# An Aspartate on a Greasy Helix: A Nanobody Against an Alpha/Beta Hydrolase

## The site and the starting binder

A single aspartate stands out on this target. It lies on a helix beside an alanine and a leucine, offering a negative charge at the edge of a greasy surface. The target is an alpha/beta superfamily hydrolase from *Amycolatopsis methanolica*, and the binder is a nanobody, a single antibody domain.

Target sequence: MRLTLDGTPIDYQERGDGPPLLLLPGGAGHADIFDGLAAHLADHYRVAAMSSRLVSARQNGDQHPRVYAEDALGLIDALFDEPPAVFGFSAGAITTLDLLARHPERVRLAVVHEPPVAWTKRRG

Starting binder sequence: QVQLVESGGGLVQAGGSLRLACIASGRTFDIKAMAWFRQAPGKEREFVAAIIWEGGRTYYGESVKGRFTISRDNAKNTVYLQMNRLKPEDTAVYFCAAGVSRGGGIDPRRFSGFWGQGTQVTVSS

Structure prediction before any mutation:
Amino acid sequence: MRLTLDGTPIDYQERGDGPPLLLLPGGAGHADIFDGLAAHLADHYRVAAMSSRLVSARQNGDQHPRVYAEDALGLIDALFDEPPAVFGFSAGAITTLDLLARHPERVRLAVVHEPPVAWTKRRG
Amino acid sequence: QVQLVESGGGLVQAGGSLRLACIASGRTFDIKAMAWFRQAPGKEREFVAAIIWEGGRTYYGESVKGRFTISRDNAKNTVYLQMNRLKPEDTAVYFCAAGVSRGGGIDPRRFSGFWGQGTQVTVSS
């Protein structure tokens, strides 16, 4: 599925019904890394797995975590009428922490998995 | 209560343009988002465009991206849909909707809020 947010195309997959849950991918940016996890969670959650703008907008080079976090906020606003739980893997863990730090009211619960080592030194 | 009135629909040739307007009245201070949906005969209602009132972030469905523009004027209770390069497949009843929550606005089955009565847009080839 694709939605244009302020001129940026954002790809996502959505499945299930229930409390909202957003999945944020690692550095390759593809949501399909979550296909198995989303299938398990969709029995109990409304799951959205987001691809990064690196994939959907065919953007070269990394962006600041804030850019990815703003994309995630835009998708949250499009899909959910309440703050979701957010799960972030690798680079998505950094995006999740940026969301939580800048917009704690927009995230019901954050789970982070395997944030990169260089990031953890900077964040403490 | 919120009342929504659409205007600007009509008949237009393919390649032409129309500008729809939606005016909200009543208890409008609770509105958090406004959106356009459309329904062609025999089809389900489809998302077209939305604007979040706070911050002004816009969303477009894939079928209208690059051709349609949602905007609001300086009055906070009016939204517009500028529809350019119209195609026969754009023929539908266009509905304005106003949401009382910040999000969840792209699925008409999940959209919670107020709806207008719709305005017909017909694009002839």
């Amino acid at each position: 599925m694709r939605l244009t947010l302020d001129g940026t195309p954002i790809d996502y997959q959505e499945r299930g019904d229930g409390p909202p849950l957003l999945l944020l991918p690692g550095g390759a940016g593809h949501a399909d890394i979550f296909d198995g996890l989303a299938a398990h969670l969709a029995d109990h959650y409304r799951v959205a797995a987001m691809s990064s703008r690196l994939v959907s907008a065919r953007q070269n080079g990394d962006q600041h975590p804030r850019v990815y976090a703003e994309d995630a906020l835009g998708l949250i606003d499009a899909l959910f009428d309440e703050p979701p739980a957010v799960f972030g893997f690798s680079a998505g863990a950094i995006t999740t922490l940026d969301l939580l730090a800048r917009h704690p009211e927009r995230v019901r619960l954050a789970v982070v998995h395997e944030p990169p080592v260089a990031w953890t030194k900077r964040r403490g | 209560q919120v009342q929504l009135v659409e205007s600007g629909g009509g008949l237009v040739q393919a390649g032409g343009s129309l500008r729809l307007a939606c005016i909200a009245s009543g208890r409008t201070f609770d509105i958090k988002a406004m959106a356009w949906f459309r329904q062609a005969p025999g089809k389900e209602r489809e998302f077209v465009a939305a604007i979040i009132w706070e911050g002004g972030r816009t969303y477009y469905g894939e079928s209208v991206k690059g051709r349609f523009t949602i905007s609001r004027d300086n009055a906070k209770n009016t939204v517009y849909l500028q529809m350019n390069r119209l195609k026969p497949e754009d023929t539908a009843v266009y509905f304005c909707a106003a949401g009382v929550s910040r999000g969840g606005g792209i699925d008409p089955r999940r959209f919670s809020g107020f709806w207008g009565q719709g305005t017909q847009v017909t694009v002839s080839s």

Every structure and binding outcome described here comes from a structure prediction model, not from a measurement. Numbering runs sequentially along each chain as shown, not by an antibody scheme.

The aspartate is the target's D77. Around it lie the target's helix residues E70, L73, G74, A78 and L79, the strand residues L3, T4 and L5, and the loop residues D6, F80 and D81. In the starting model, the binder reaches this surface with two loops. From CDR2, R57 forms salt bridges with the target's D6 and E70, T58 hydrogen-bonds D6, and Y59 rests on L5, G74 and A78. From CDR3, R102 pairs with D77, G104 and G105 bond backbone to backbone with the helix end, and I106 fills the space by L3, A78 and L79. This starting binder is the first parent sequence.

## CDR3 at the helix end

Should the binder carry R102→S, G103→R, G105→D and I106→L, its affinity for the target is predicted to fall a long way. All four edits sit in CDR3. In the parent sequence, R102 pairs with the target's D77, G103 only grazes the helix end, G105 shares a backbone bond with A78, and I106 lies against L3, A78 and L79. The model finds no reliable placement for the mutant, so its new contacts cannot be read. One likely contributor is D105, which brings a negative charge close to the already acidic D77. The parent sequence stays unchanged.

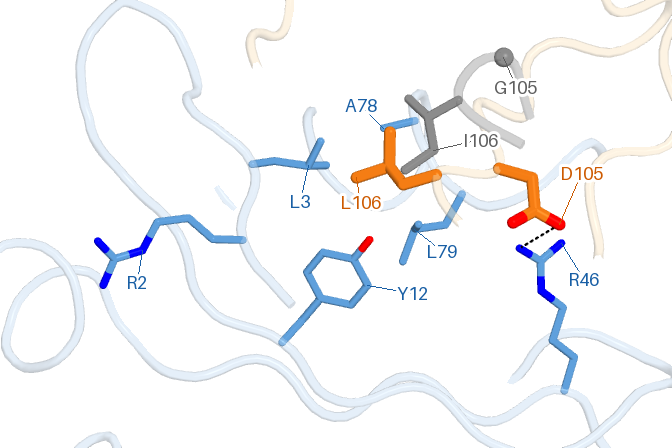
Binder edits I106→L and G105→D near the target's L3, A78 and L79, with old side chains gray, new ones orange and target residues blue. Each close-up shows one of several predicted models, with close polar atoms joined by dashes; the description keeps to bonds found in a majority of the models.

In silico, Y59→H, S101→G, G104→S and R110→K should lower affinity for the target severely. Y59 belongs to CDR2 and the other three to CDR3. Before the edits, Y59 touches the target's L5, G74 and A78, and its side chain bonds to the backbone of G74. S101 lightly meets D81, G104 holds D77 and F80 through its backbone, and R110 pairs with D17 while lying near the like-charged R46. Afterward, no dependable pose emerges. Histidine is more polar than a surface of leucine and alanine seems to favor, which may contribute. None of the four edits is kept.

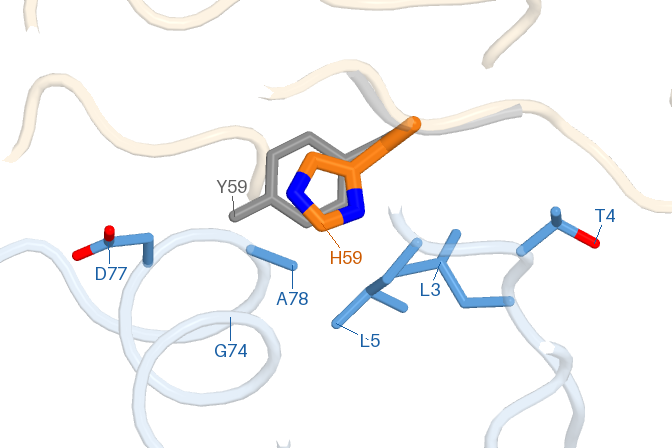
Binder edit Y59→H near the target's L5, G74 and A78, with the mutant laid onto the earlier design's pose.

## Position 59, between strand and helix

Consider Y59→W with R110→L. Relative to the parent sequence, the predicted affinity of this binder for the target is greatly lowered. The tyrosine's contacts with the target's L5, G74 and A78 and the arginine's salt bridge with D17 are the features at stake, but the model gives no trustworthy picture of what replaces them. Tryptophan is larger than tyrosine and may crowd the space between strand and helix, though the paired edit prevents a firm assignment. Both edits are dropped.

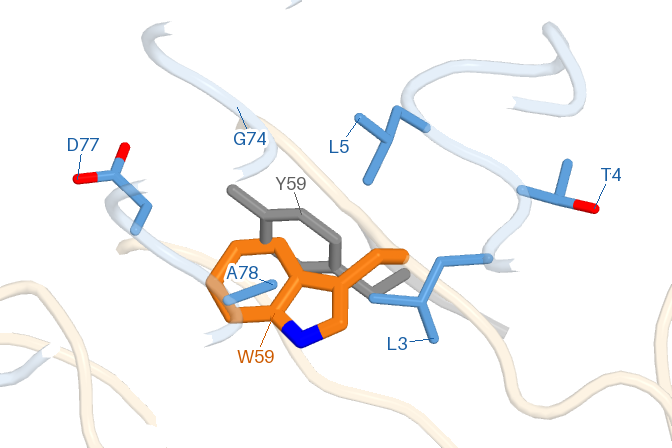
Binder edit Y59→W near the target's L5, G74 and A78.

Should the binder carry Y59→N, S101→T, G104→K and I106→P, its affinity for the target is expected to fall steeply. The parent sequence uses Y59 against the target's L5, G74 and A78, G104 for backbone bonds with D77 and F80, and I106 against L3, A78 and L79, while S101 adds only a faint touch to D81. The mutant's placement is too uncertain to show which of these survive. Lysine at 104 puts a long side chain where glycine has none, and that added size is a plausible source of trouble. The parent sequence carries on as before.

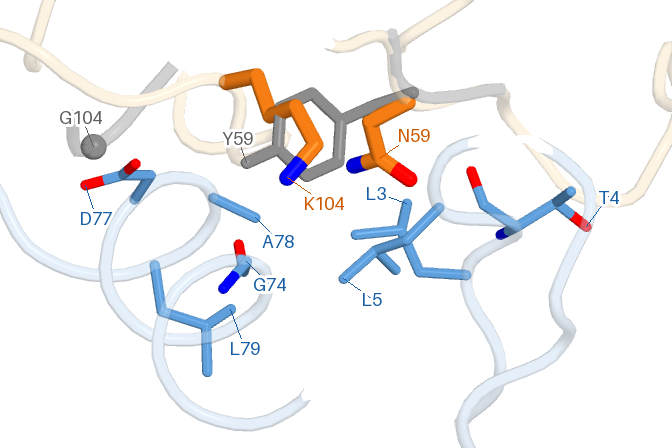
Binder edits G104→K and Y59→N near the target's L5, D77, A78 and L79, with the mutant laid onto the earlier design's pose.

In silico, Y59→S, R102→Y and I106→L should lower affinity for the target by a wide margin. Serine takes over the CDR2 position facing the target's L5, G74 and A78. In CDR3, tyrosine replaces the arginine that pairs with D77 and also lies near the target's R106, and leucine replaces the isoleucine over L3, A78 and L79. Once more the model does not commit to a bound arrangement. Y102 is uncharged and cannot form the salt bridge with D77, a probable loss, but three edits share the result. None is carried forward.

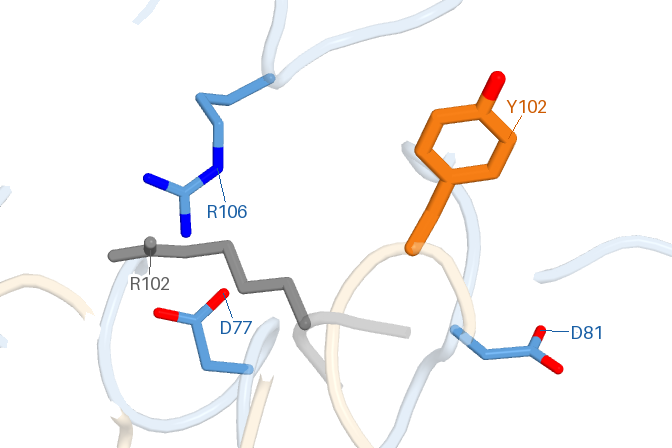
Binder edit R102→Y near the target's D77, D81 and R106, with the mutant laid onto the earlier design's pose.

Consider I52→V, Y59→V and G104→A. Relative to the parent sequence, the predicted affinity of this binder for the target is raised. In CDR2, V52 now rests on the target's D77, where I52 makes no steady contact. V59 gives up the tyrosine's bond to the backbone of G74 and lies instead against L3, L5 and A78. In CDR3, A104 keeps the backbone bond with D77 but not the one with F80. Nearby, the binder's R57 also reaches L73 and D77, and S101 settles on D81. Valine's nonpolar side chain plausibly suits the two leucines and the alanine, although the edits are not separated. All three enter the new parent sequence.

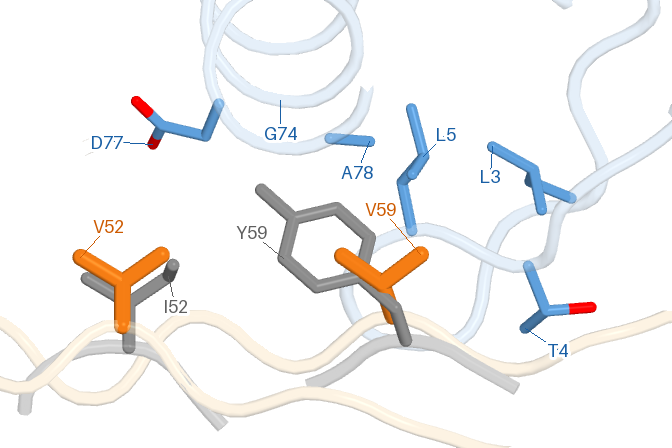
Binder edits Y59→V and I52→V near the target's L3, L5, D77 and A78.

Should the binder carry V59→I, G103→D and I106→P, its affinity for the target is predicted to fall heavily. I59 keeps the valine's contacts with the target's L3, L5 and A78, so the visible changes lie in CDR3. D103 presses on F80 and D81, P106 keeps L3 but loses A78 and L79 along with a backbone bond to A78, and R102 no longer packs against D77. The negative charge of D103 beside the target's D81 is probably unfavorable. The parent sequence keeps V59, G103 and I106.

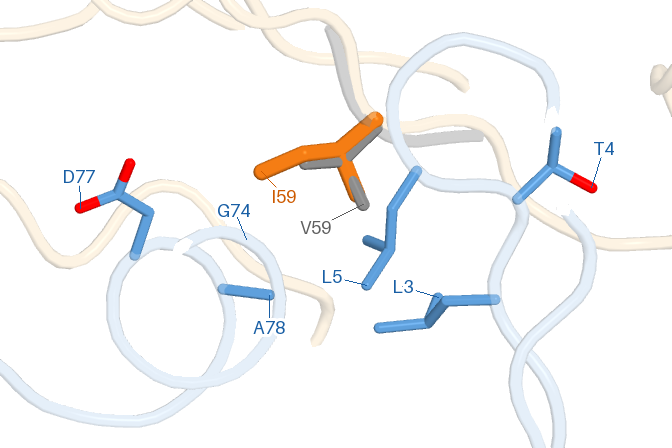
Binder edit V59→I near the target's L3, L5 and A78.

## The charged side of CDR2

In silico, R57→S, T58→Y and R110→Y should lower affinity for the target drastically. In the parent sequence, R57 forms salt bridges with the target's D6, E70 and D77, and T58 bonds to D6 through its own backbone. Across in CDR3, R110 pairs with D17. The mutant yields no pose that can be trusted. Serine carries no charge, so S57 cannot replace the salt bridges to three acids, which may well matter here. The edits are set aside together.

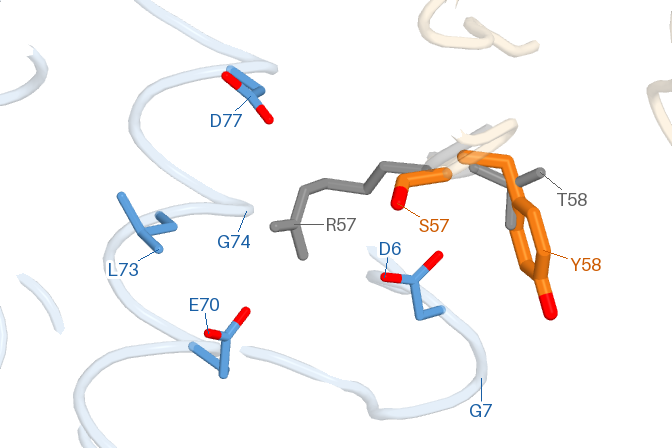
Binder edits R57→S and T58→Y near the target's D6, E70, G74 and D77, with the mutant laid onto the earlier design's pose.

## The CDR3 stretch from D77 to D81

Consider S101→N, R102→N, G103→S and G105→W. Relative to the parent sequence, the affinity of this binder for the target is lowered, by prediction. Here the contacts are visible. N101 loses the target's D81, N102 merely skims the residues that R102 holds, and S103 remains a light contact. W105 gains packing on D77 and A78 and keeps its backbone bond with A78, while A104 gains F80. In CDR2, however, V52 and R57 both lose packing on D77, and V59 loses A78. Asparagine is neutral, so the salt bridge from position 102 to D77 disappears, a likely cost. The parent sequence is retained.

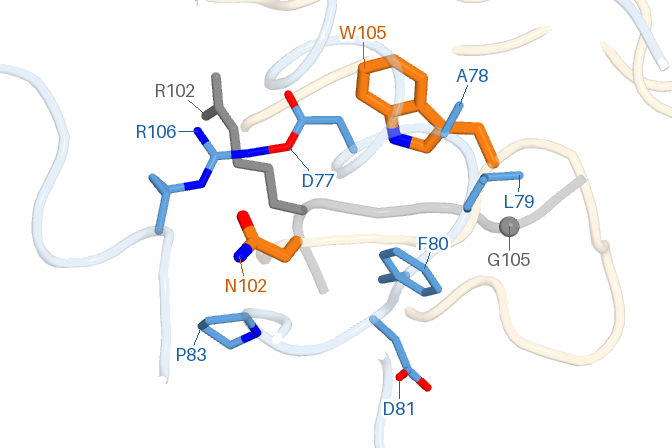
Binder edits R102→N and G105→W near the target's D77, A78, D81 and R106.

Should the binder carry T58→A, G103→K, G105→P and S112→D, its affinity for the target is modelled to fall profoundly. T58 and G105 supply backbone bonds to the target's D6 and A78, G103 is a marginal contact, and S112 touches nothing steadily. The model cannot place the mutant with confidence, and the earlier contacts do not single out a cause. No edit passes into the parent sequence.

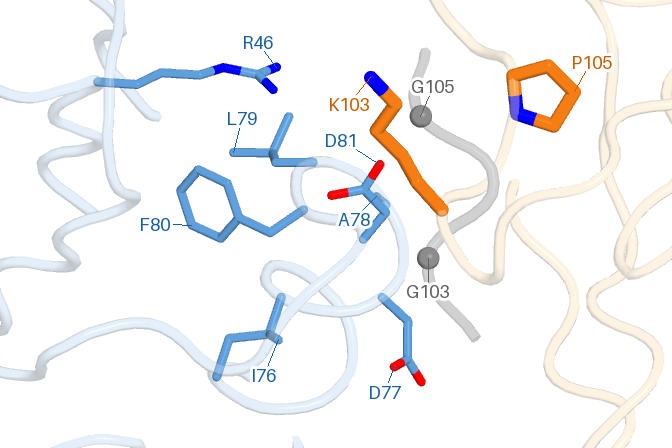
Binder edits G103→K and G105→P near the target's D77, A78, F80 and D81.

In silico, G56→F, V59→A, R102→Y and I106→L should lower affinity for the target very substantially. G56, in CDR2, barely meets the target's D6. V59 lies on L3, L5 and A78, R102 pairs with D77, and I106 covers L3, A78 and L79. What becomes of these contacts is unclear, because the predicted complex is unreliable. Phenylalanine is far bulkier than glycine and may crowd the surface near D6, but the other edits are equally open to suspicion. The parent sequence is unaltered.

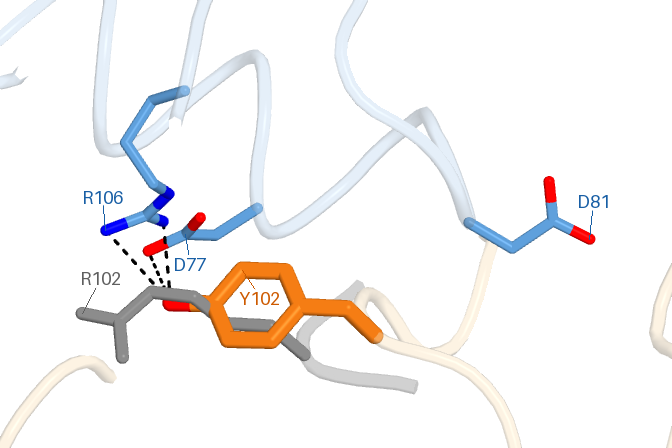
Binder edit R102→Y near the target's D77, D81 and R106.

Consider V59→A with G105→L. Relative to the parent sequence, the predicted affinity of this binder for the target is raised. A59 retains only a weak touch on the target's T4 and L5, a clear loss of contact. L105 packs on D77 and A78 and bonds with both through its backbone, and neighboring A104 regains its backbone bond with F80 and packs on D81. Against these gains, V52 and R57 lose packing on D77, and S101 loses D81. Leucine's nonpolar side chain probably suits A78, which may outweigh the thinner contact at 59. Both edits join the parent sequence.

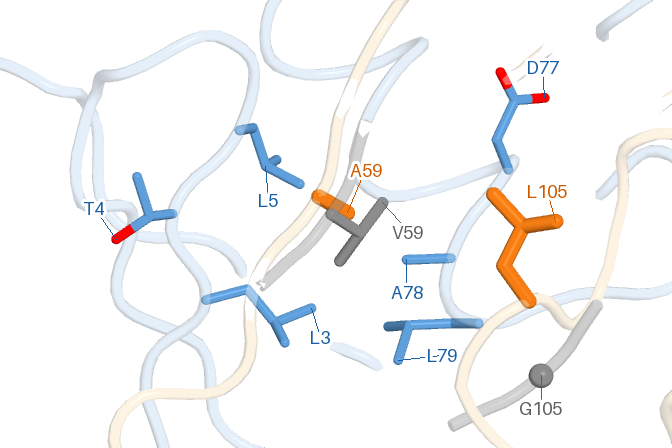
Binder edits G105→L and V59→A near the target's L3, L5, D77 and A78.

Should the binder carry G103→V, A104→I and R110→K, its affinity for the target is predicted to fall very far. In the parent sequence, G103 is a slight contact, A104 bonds through its backbone to the target's D77 and F80 and packs on D81, and R110 lies against the like-charged R46. The mutant has no well-defined pose. Isoleucine is larger than alanine and may not fit so close to the helix end, but the three edits cannot be told apart. All are left out.

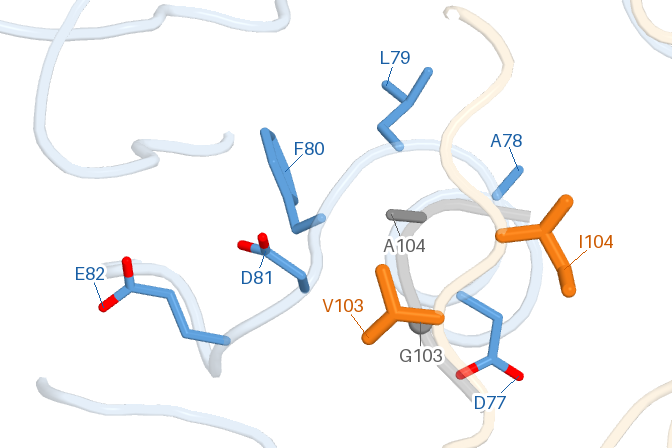
Binder edits A104→I and G103→V near the target's D77, F80 and D81, with the mutant laid onto the earlier design's pose.

## Both loops together

In silico, V52→I, A59→V, V100→R and S112→G should raise affinity for the target. I52 packs on the target's D77, which V52 only grazes, and V59 again rests on L3 and L5. T58 loses one hydrogen bond to D6 but keeps its backbone bonds there. In CDR3, neither R100 nor G112 makes a steady contact, so the contacts do not show what those two edits contribute. Valine offers more nonpolar surface than alanine to the two leucines, a reasonable partial explanation. All four edits are adopted in the parent sequence.

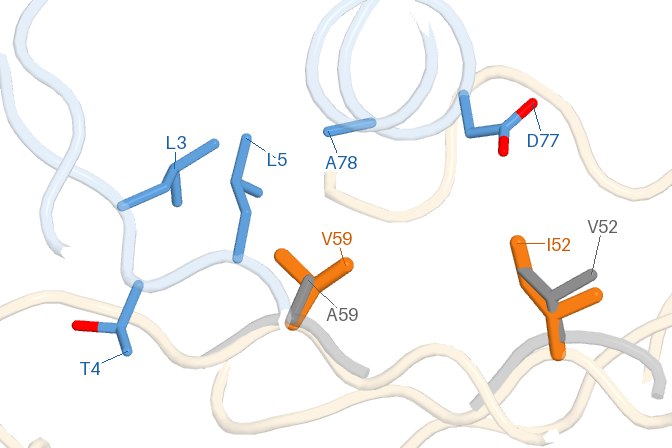
Binder edits A59→V and V52→I near the target's L3, L5, D77 and A78.

Consider R57→A, V59→I and L105→F. Relative to the parent sequence, the predicted affinity of this binder for the target is lowered dramatically. A57 loses the salt bridges with the target's D6, E70 and D77 and the bond to the backbone of E70, leaving faint touches on L3, T4 and L5. I59 keeps L3 but not L5. F105 loses both backbone bonds and barely reaches A78, and I52 comes away from D77. Alanine's lack of charge accounts for the missing salt bridges and probably for part of the drop. The parent sequence keeps R57, V59 and L105.

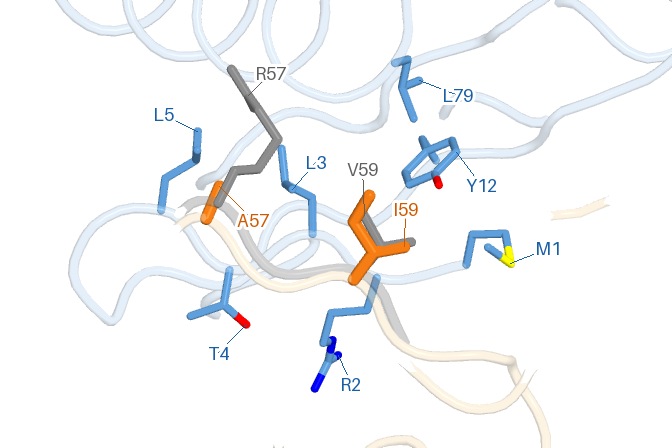
Binder edits R57→A and V59→I near the target's L3, T4 and L5, with the old binder laid onto the new pose.

Should the binder carry T58→S and A104→S, its affinity for the target is predicted to fall. S58 keeps the backbone bonds with the target's D6. S104 keeps its backbone bonds with D77 and F80, but exchanges packing on D81 for a hydrogen bond to that residue's backbone. Farther off, the framework residue F47 loses its contact with L3. These modest changes do not clearly explain the result. Neither serine is accepted.

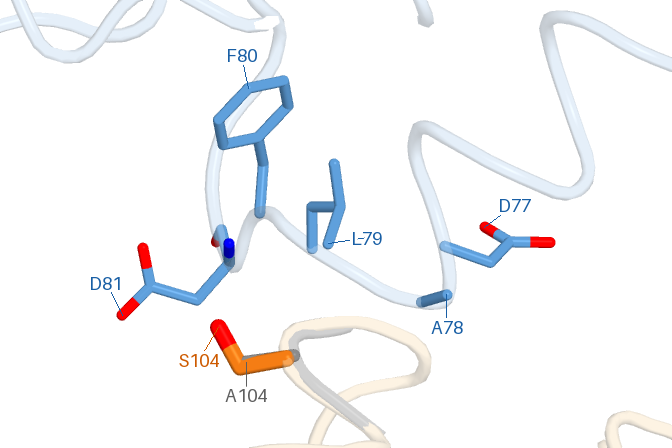
Binder edit A104→S near the target's D77, F80 and D81.

The best design overall is therefore the parent sequence that carries I52, V59, R100, A104, L105 and G112. It is predicted to bind far better than the starting binder, from which it differs by Y59→V, V100→R, G104→A, G105→L and S112→G.

Best binder sequence: QVQLVESGGGLVQAGGSLRLACIASGRTFDIKAMAWFRQAPGKEREFVAAIIWEGGRTVYGESVKGRFTISRDNAKNTVYLQMNRLKPEDTAVYFCAAGRSRGALIDPRRFGGFWGQGTQVTVSS

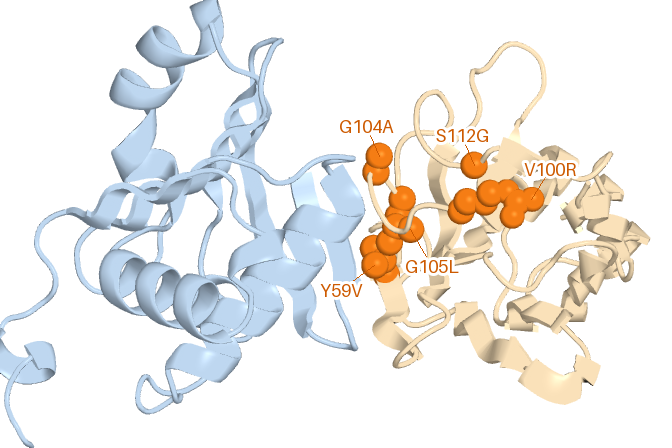
The whole final complex, with the target pale blue, the binder pale orange, and the side chains that differ from the start shown as orange spheres.

## What this target wants from a binder

The predictions favor a binder that answers the target's acids with positive charge and its leucines with compact, nonpolar side chains. Since every mutant combines edits, these lessons describe patterns, not proven effects of single residues.

In CDR2, arginine at 57 suits the acidic group of D6, E70 and D77, and both neutral replacements appear in mutants that fall far. Position 58 holds D6 through its backbone, yet no replacement there accompanies a gain. Position 59 faces L3 and L5, where valine features in two improved mutants. Alanine appears in one improved mutant and one poor one, while larger or more polar choices, and isoleucine, appear only in poor ones. Position 52 accepts valine or isoleucine, with isoleucine in the best design.

In CDR3, the predictions favor keeping R102 to pair with D77, glycine at 103, and I106 against L3, A78 and L79, since no replacement at these positions comes with a gain. Position 104 favors small alanine, and position 105 favors leucine over the acidic, aromatic or proline alternatives tried. R110 is best left in place, although its role is unclear: it ends near the like-charged R46 without its original salt bridge.

The main things to avoid are neutral side chains at 57 and 102, added negative charge beside D77 and D81, and bulk at 104. The contributions of R100 and G112 remain open, because neither makes a steady contact with the target.